The target was an ATP-binding protein from Streptomyces: MATHTAPEIQEMGCHDARAEVRAVVEAACRLRSGQARRFREDALLVAGELTSNAILHGGGLTRFNARIEDGSLLVQVSDRSMTAPHLVRHDPGLPGGFGWMITQRLASHVSVDIQPDGKTVTAVLALP

The starting binder was a nanobody, numbered sequentially along its chain: QVQLVESGGGLVQPGGSLRLSCAASGFTVGDSAMTWVRQAPGKGPEWIAVILPSGLTFRTDSTKGRFTISRDNAKNTLYLQMTSLKPEDTALYYCAKLGPFPFEPLYRGPGTQVTVSS

This is the structural model for those sequences.
């Protein structure tokens, strides 16, 4: 297993975001099918990637929100960096490169709103 | 208790094929992001392919499409189909369960050795 530097944990760290996404998805999907369960796990990967990126590369997680809207799960993450997430081709052997690429493939829409004090990334995942 | 056990490795000639298996217990493979990783002598680990709970797959460009990850949820087993094997594919191959936070291997198996030699 590769070793990496422990992330700097904020008041709303990745664990808190993961729990919120799980609760919202479970309420919306009524986890009675394998498809709904798998969607929940995919959504947790997206939330984890966005929050980890904010903590490790964005100068800290400043806001997190997850909600169901018009048949989709919206996950919003804000941080202190005004630098948009870079869309990169997958780099072999480097785990960080997979996370953003996975988010792009799972989300029906990804947007970035850059402000003077940071940015907000929104991922929209269509409910199954 | 989470457990992953790989099999199917061995000695194979260049151009040959192998299918690696990863039998999982203690969790449901189909509900987890899973990966195959290889480590050649003297080199760091290299992620080969990932399969997500949804069934979407990703693979490294370095194998040029010769390796395909798949799973059989009824058998709780992950696979790596390897074709057109080359000497540079010689490595210890292991499977791993990826966590959503951080997105990295949380559990791995001991691996199965693949040796490609003429």

Every structure and binding outcome here came from computation, and none was measured.

Once glycine was put in place of the binder's Asp31, in CDR1, the mutant was predicted to grip the target about as tightly as the starting design, which remained the baseline. Aspartate had formed salt bridges with target Arg37 and Arg38, whereas glycine made no lasting contact. Those bridges apparently contributed little net benefit.

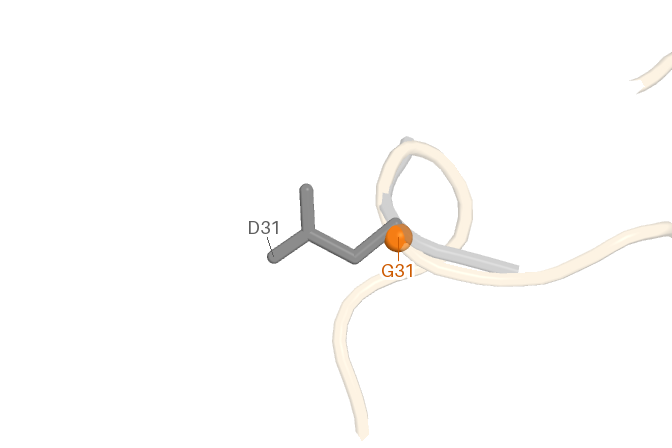
Glycine in place of Asp31, with the old binder overlaid on the new pose, old side chains gray, new ones orange and target residues blue, though none is near enough to appear here. Throughout, dashed lines are the polar contacts of just the one model drawn; only those that persist from model to model count as bonds in the text.

Relative to the baseline, tryptophan in place of Phe58 (CDR2) with valine in place of Phe101 (CDR3) made the modelled interaction neither stronger nor weaker, and neither was kept. Tryptophan retained target Met101 but traded Ile102 and Arg105 for Phe98. Valine retained target Cys14 and traded Ser52 for Arg18 and Gly48. Both sites may tolerate other hydrophobic shapes, or opposing effects may have cancelled.

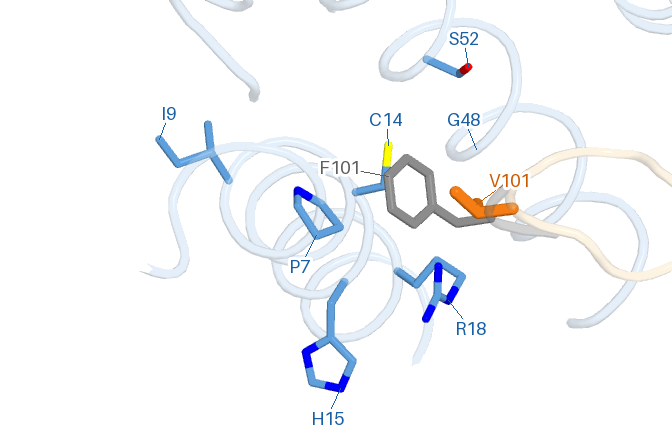
Valine in place of Phe101, near target Cys14, Arg18, Gly48 and Ser52.

In terms of predicted binding, lysine in place of Pro53 with histidine in place of Ser54 was a step backward, so the baseline stood. In CDR2, proline had rested against target Arg38 and Glu41, and serine had hydrogen-bonded to Asp42. The mutant could not be placed reliably on the target, leaving no new contacts to interpret.

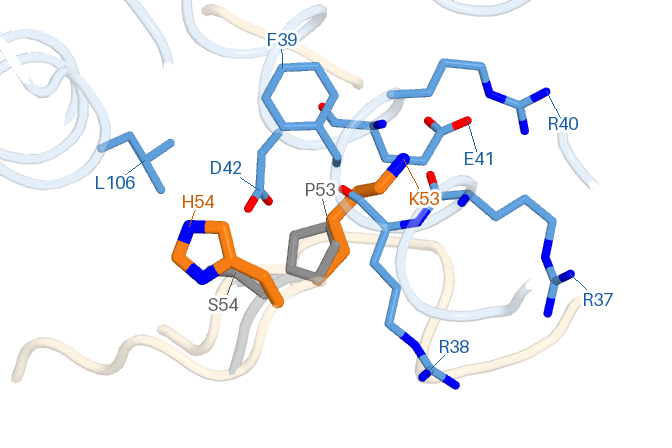
Lysine and histidine in place of Pro53 and Ser54, overlaid on the earlier pose near target Arg38, Glu41 and Asp42.

Judged against the baseline, glutamate in place of the binder's Gly99, in CDR3, conferred improved computed binding and was carried forward. Neither residue touched the target steadily, so direct contact did not explain the gain. The binder shifted, bringing its Phe101 against target Ala17 and Thr51 while its Phe103 left target Leu45 and Ile102.

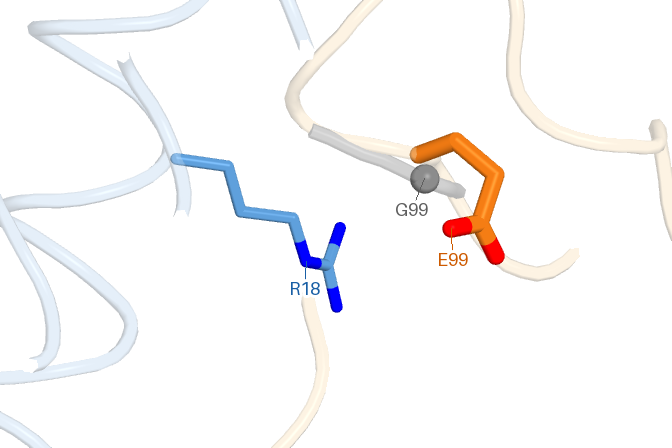
Glutamate in place of binder Gly99, with target Arg18.

As for arginine in place of Glu99, the binder was predicted to bind about as well as before, and glutamate stayed. Arginine also found no stable partner, although the pose moved again and binder Asp31 lost its salt bridge to target Arg37. The sign of the charge at position 99 seemed unimportant at this stage.

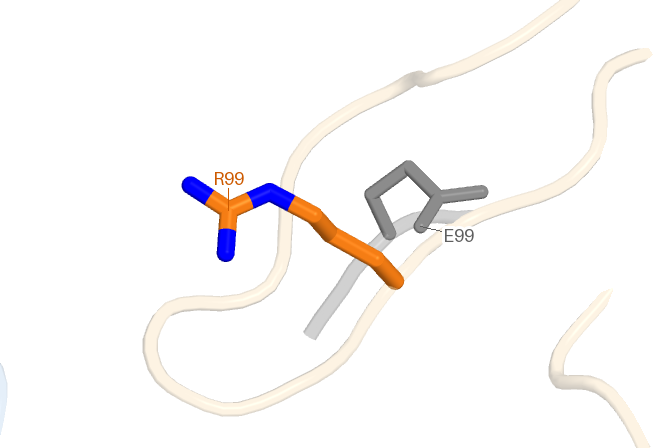
Arginine in place of Glu99, with the old binder overlaid on the new pose and no target residue near enough to draw.

Modelling indicated that tyrosine in place of Pro53 with methionine in place of Phe103 (CDR3) strengthened the interface, and this mutant became the baseline. Tyrosine kept proline's contacts with target Arg38, Glu41 and Asp42, reached Leu45 and added a backbone hydrogen bond to Asp42. In the shifted pose, methionine lay against target Leu45 and Gly99, whereas phenylalanine had met Ile55. Neither mutation could be credited alone.

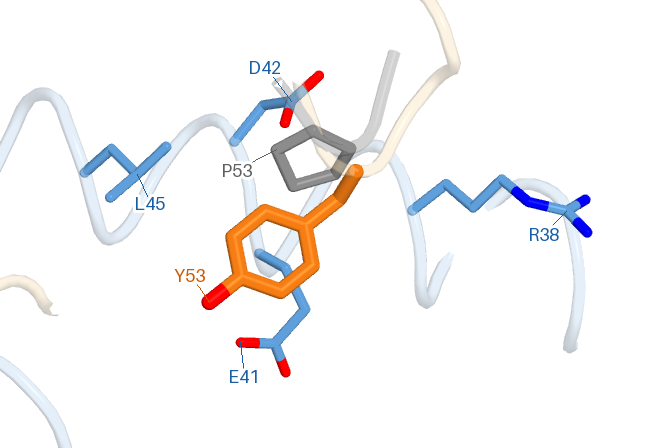
Tyrosine in place of Pro53, beside target Arg38, Glu41, Asp42 and Leu45.

Once asparagine was put in place of Phe101, the binder was expected to grip more loosely, and phenylalanine was retained. The ring had nestled among target Cys14, Ala17, Arg18, Gly48 and Thr51, but asparagine held none of them. A small polar amide was probably a poor substitute for a broad nonpolar surface.

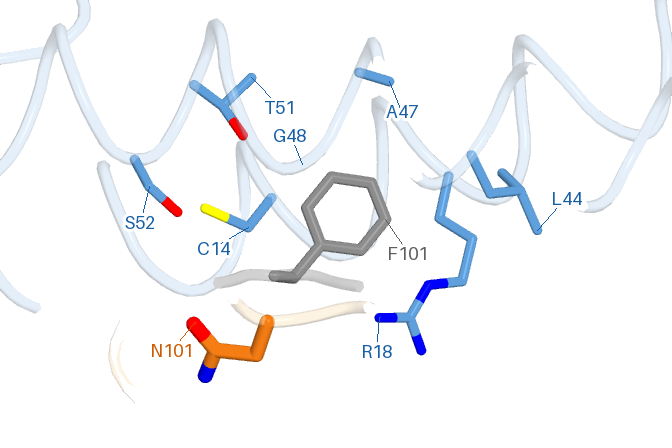
Asparagine in place of Phe101, with target Cys14, Arg18, Gly48 and Thr51.

Relative to the same baseline, glutamine in place of Phe101 made the predicted interaction far weaker and was discarded. The longer amide reached target Cys14 and hydrogen-bonded to Arg18, but missed Ala17, Gly48 and Thr51, while binder Pro100 came off target Leu45. Hydrogen bonding apparently could not repay the lost packing.

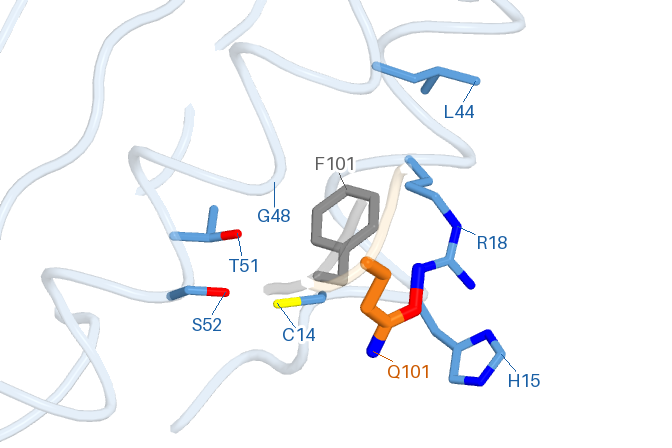
Glutamine in place of Phe101, with target Cys14, Arg18, Gly48 and Thr51.

In terms of computed binding, leucine in place of Met103 was a setback, so methionine stayed. Leucine still met target Gly99 but exchanged Leu45 for Phe98. Methionine's flexible, unbranched chain may have fitted between the target's helices better than a branched one.

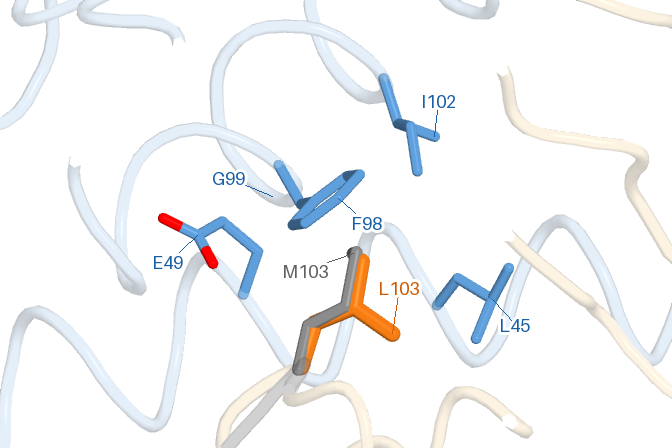
Leucine in place of Met103, near target Leu45, Phe98 and Gly99.

Judged against the baseline, serine in place of Tyr53 with threonine in place of Pro102 (CDR3) conferred better predicted binding, and both were adopted. Serine kept target Arg38 and hydrogen-bonded to Glu41. Proline had only grazed target Ser52, and threonine made no persistent contact. As the pose shifted, the binder's framework Trp47 gained a backbone hydrogen bond with target Gly93, and its Ser54 lost its bonding to target Asp42. The two mutations' shares remained unresolved.

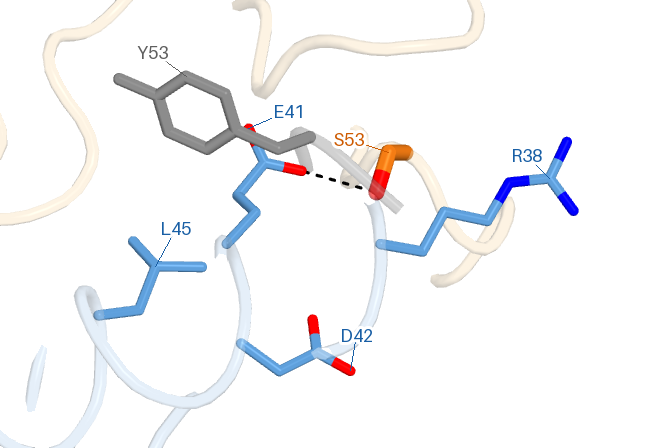
Serine in place of Tyr53, beside target Arg38, Glu41, Asp42 and Leu45.

With tyrosine in place of Phe101, the binder ended up binding worse in the model, leaving the baseline unchanged. Tyrosine hydrogen-bonded to target Thr51 but lost phenylalanine's packing against Arg22, Leu44 and Thr51, and binder Ser53 let go of target Glu41. Even an added hydroxyl seemed unwelcome, perhaps because burying it meant stripping away water.

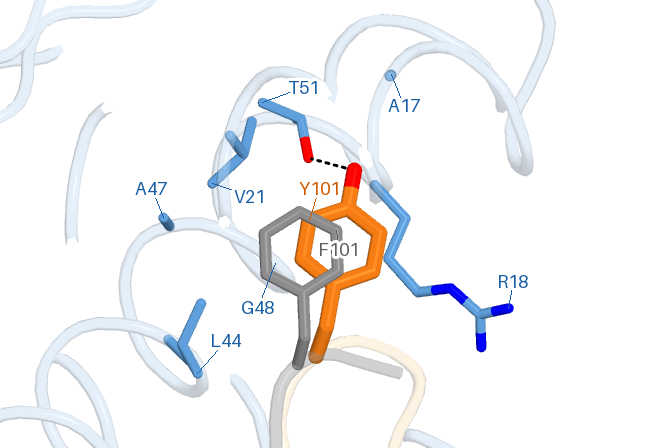
Tyrosine in place of Phe101, among target Arg18, Val21, Ala47, Gly48 and Thr51.

Modelling suggested that histidine in place of Leu52 with glutamate in place of Arg59, both in CDR2, weakened the interface, and neither was kept. Leucine had touched target Leu45, Ile102 and Leu106, whereas histidine retained only Leu106 and hydrogen-bonded to Asp42. Position 59 merely brushed target Phe98 either way. Lost hydrophobic packing was a plausible cause, though the charge reversal could also have mattered.

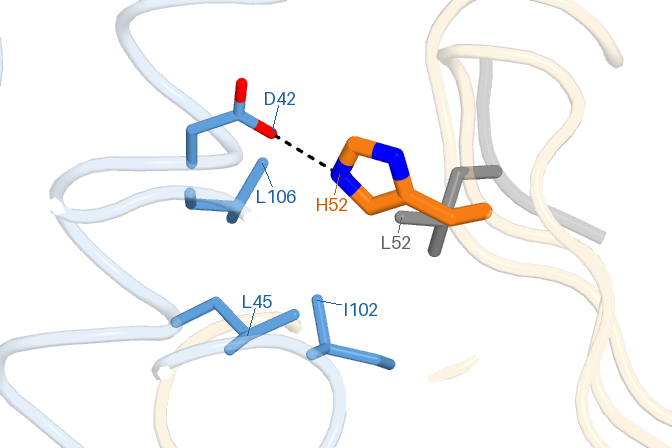
Histidine in place of Leu52, near target Asp42, Leu45, Ile102 and Leu106.

Once alanine was put in place of Glu99, the predicted grip loosened, so glutamate remained. By now glutamate had a salt bridge with target Arg22, while alanine scarcely reached Leu45. Binder Ser53 and Pro100 also lost contacts. Since arginine had served equally well earlier, a long charged side chain may have mattered more than that particular bridge.

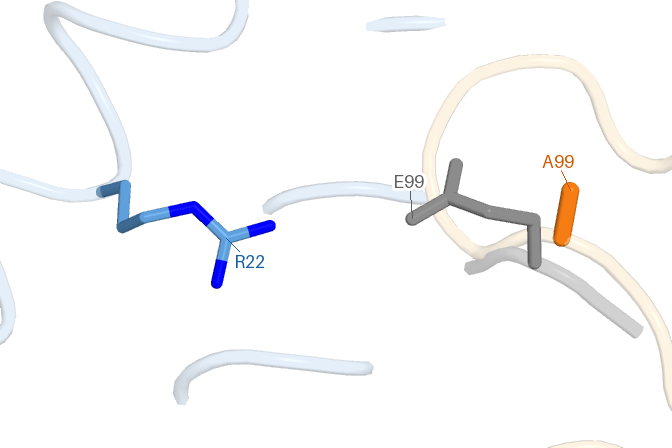
Alanine in place of Glu99, with target Arg22.

Relative to the baseline, lysine in place of Asp31 with tyrosine in place of Ser53 made the computed interaction far weaker, and both were dropped. Lysine set a positive charge beside target Arg37, where aspartate had rested, and tyrosine kept Arg38 but lost the hydrogen bonds to Glu41. Repulsion would fit the earlier tolerance of glycine at position 31, but the two effects were not separated.

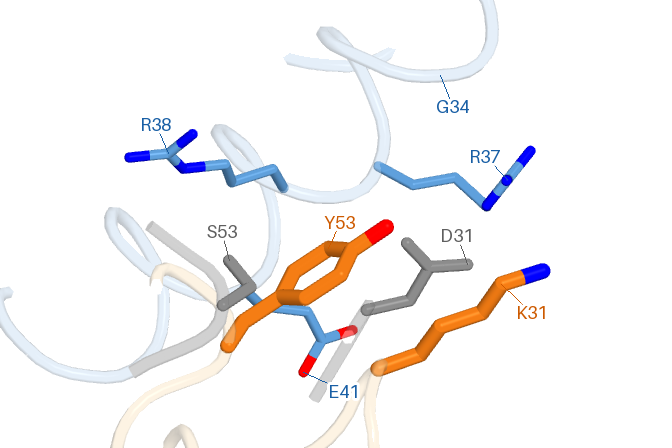
Lysine and tyrosine in place of Asp31 and Ser53, near target Arg37, Arg38 and Glu41.

In terms of predicted binding, isoleucine in place of Phe58 was neither a gain nor a loss, and phenylalanine stayed. Both lay against target Phe98, Met101, Ile102 and Arg105, suggesting that hydrophobic bulk sufficed without an aromatic ring.

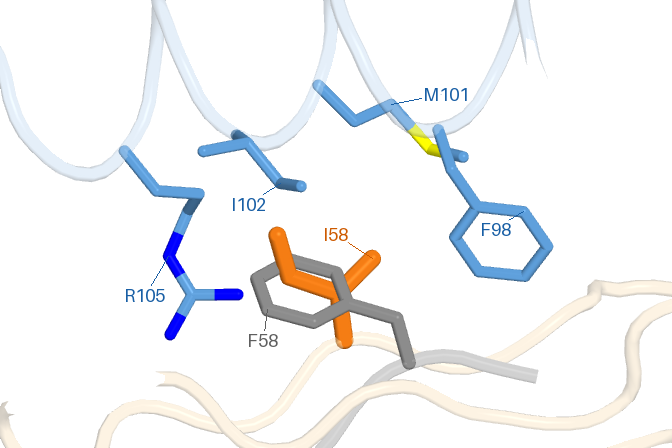
Isoleucine in place of Phe58, with target Phe98, Met101, Ile102 and Arg105.

Judged against the baseline, valine in place of Leu52 conferred improved modelled binding and was carried forward. Valine kept target Leu45 and Ile102 and exchanged Leu106 for Asp42. Binder Asp31 regained a salt bridge with target Arg38, and Ser53 switched its backbone hydrogen bond from target Glu41 to Asp42. A shorter side chain that was still nonpolar may have let CDR2 settle more snugly.

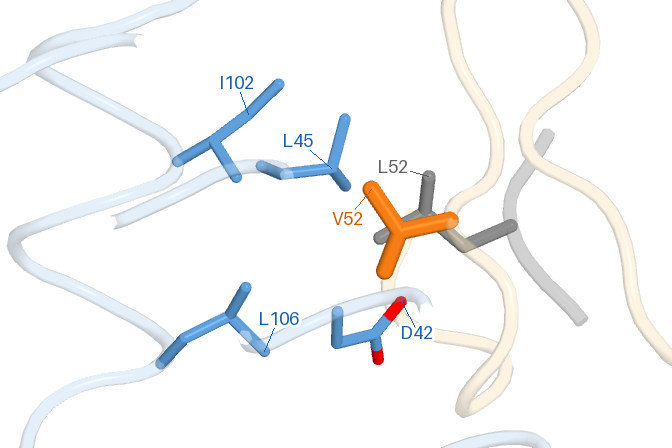
Valine in place of Leu52, near target Asp42, Leu45, Ile102 and Leu106.

As for aspartate in place of Phe101, the mutant was predicted to bind worse and was set aside. Phenylalanine had pressed against target Ala17, Arg18, Ala47, Gly48 and Thr51, whereas aspartate only skimmed Arg18 and Arg22. Nearby opposite charges apparently could not make up for the missing hydrophobic contact.

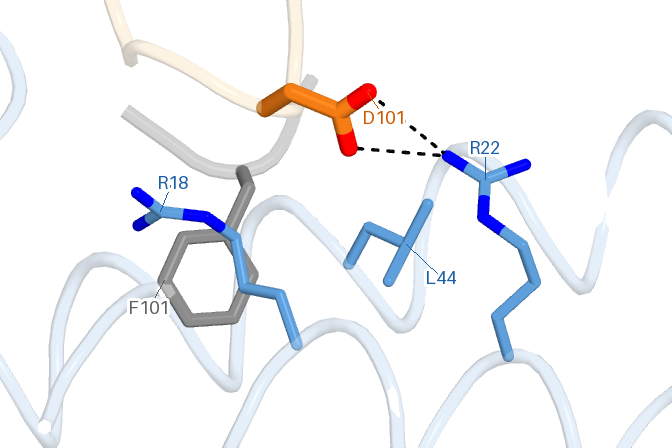
Aspartate in place of Phe101, with the old binder overlaid on the new pose near target Arg18, Arg22 and Leu44.

The best design overall carried Val52, Ser53, Glu99, Thr102 and Met103, had a confidently modelled interface, and was predicted to bind far better than the start: QVQLVESGGGLVQPGGSLRLSCAASGFTVGDSAMTWVRQAPGKGPEWIAVIVSSGLTFRTDSTKGRFTISRDNAKNTLYLQMTSLKPEDTALYYCAKLEPFTMEPLYRGPGTQVTVSS

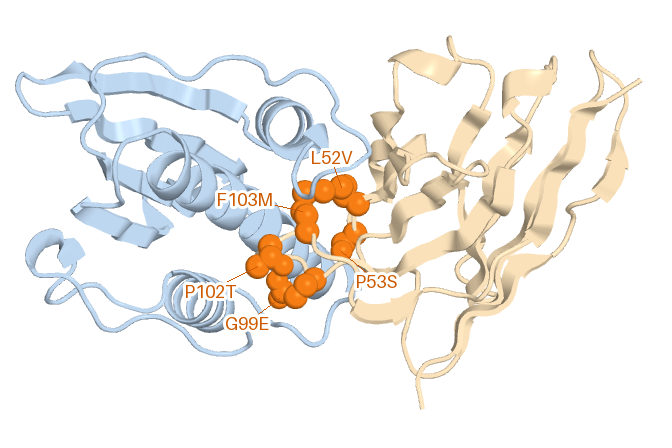
The whole final complex, with the target pale blue, the binder pale orange and side chains that differ from the start as orange spheres.

Taken together, the predictions favored a hydrophobic center with polar edges. Binder position 101 needed a nonpolar side chain, with phenylalanine lying against target Ala17, Arg18, Ala47, Gly48 and Thr51. Compact valine at 52 and flexible methionine at 103 suited target Leu45 and Ile102. Position 58 accepted aromatic or aliphatic bulk, joining binder Trp47 and Val50 around target Phe98.

At the edges, the favored design had serines at 53 and 54 hydrogen-bonding to target Asp42, and a long charged residue at 99, where glutamate finally paired with target Arg18. The predictions argued against polar groups at 101, leucine at 103 and very small residues at 99. Less certainly, because these came in paired mutations, they also disfavored histidine at 52 or 54 and lysine at 31 or 53, near the target's Arg37 and Arg38.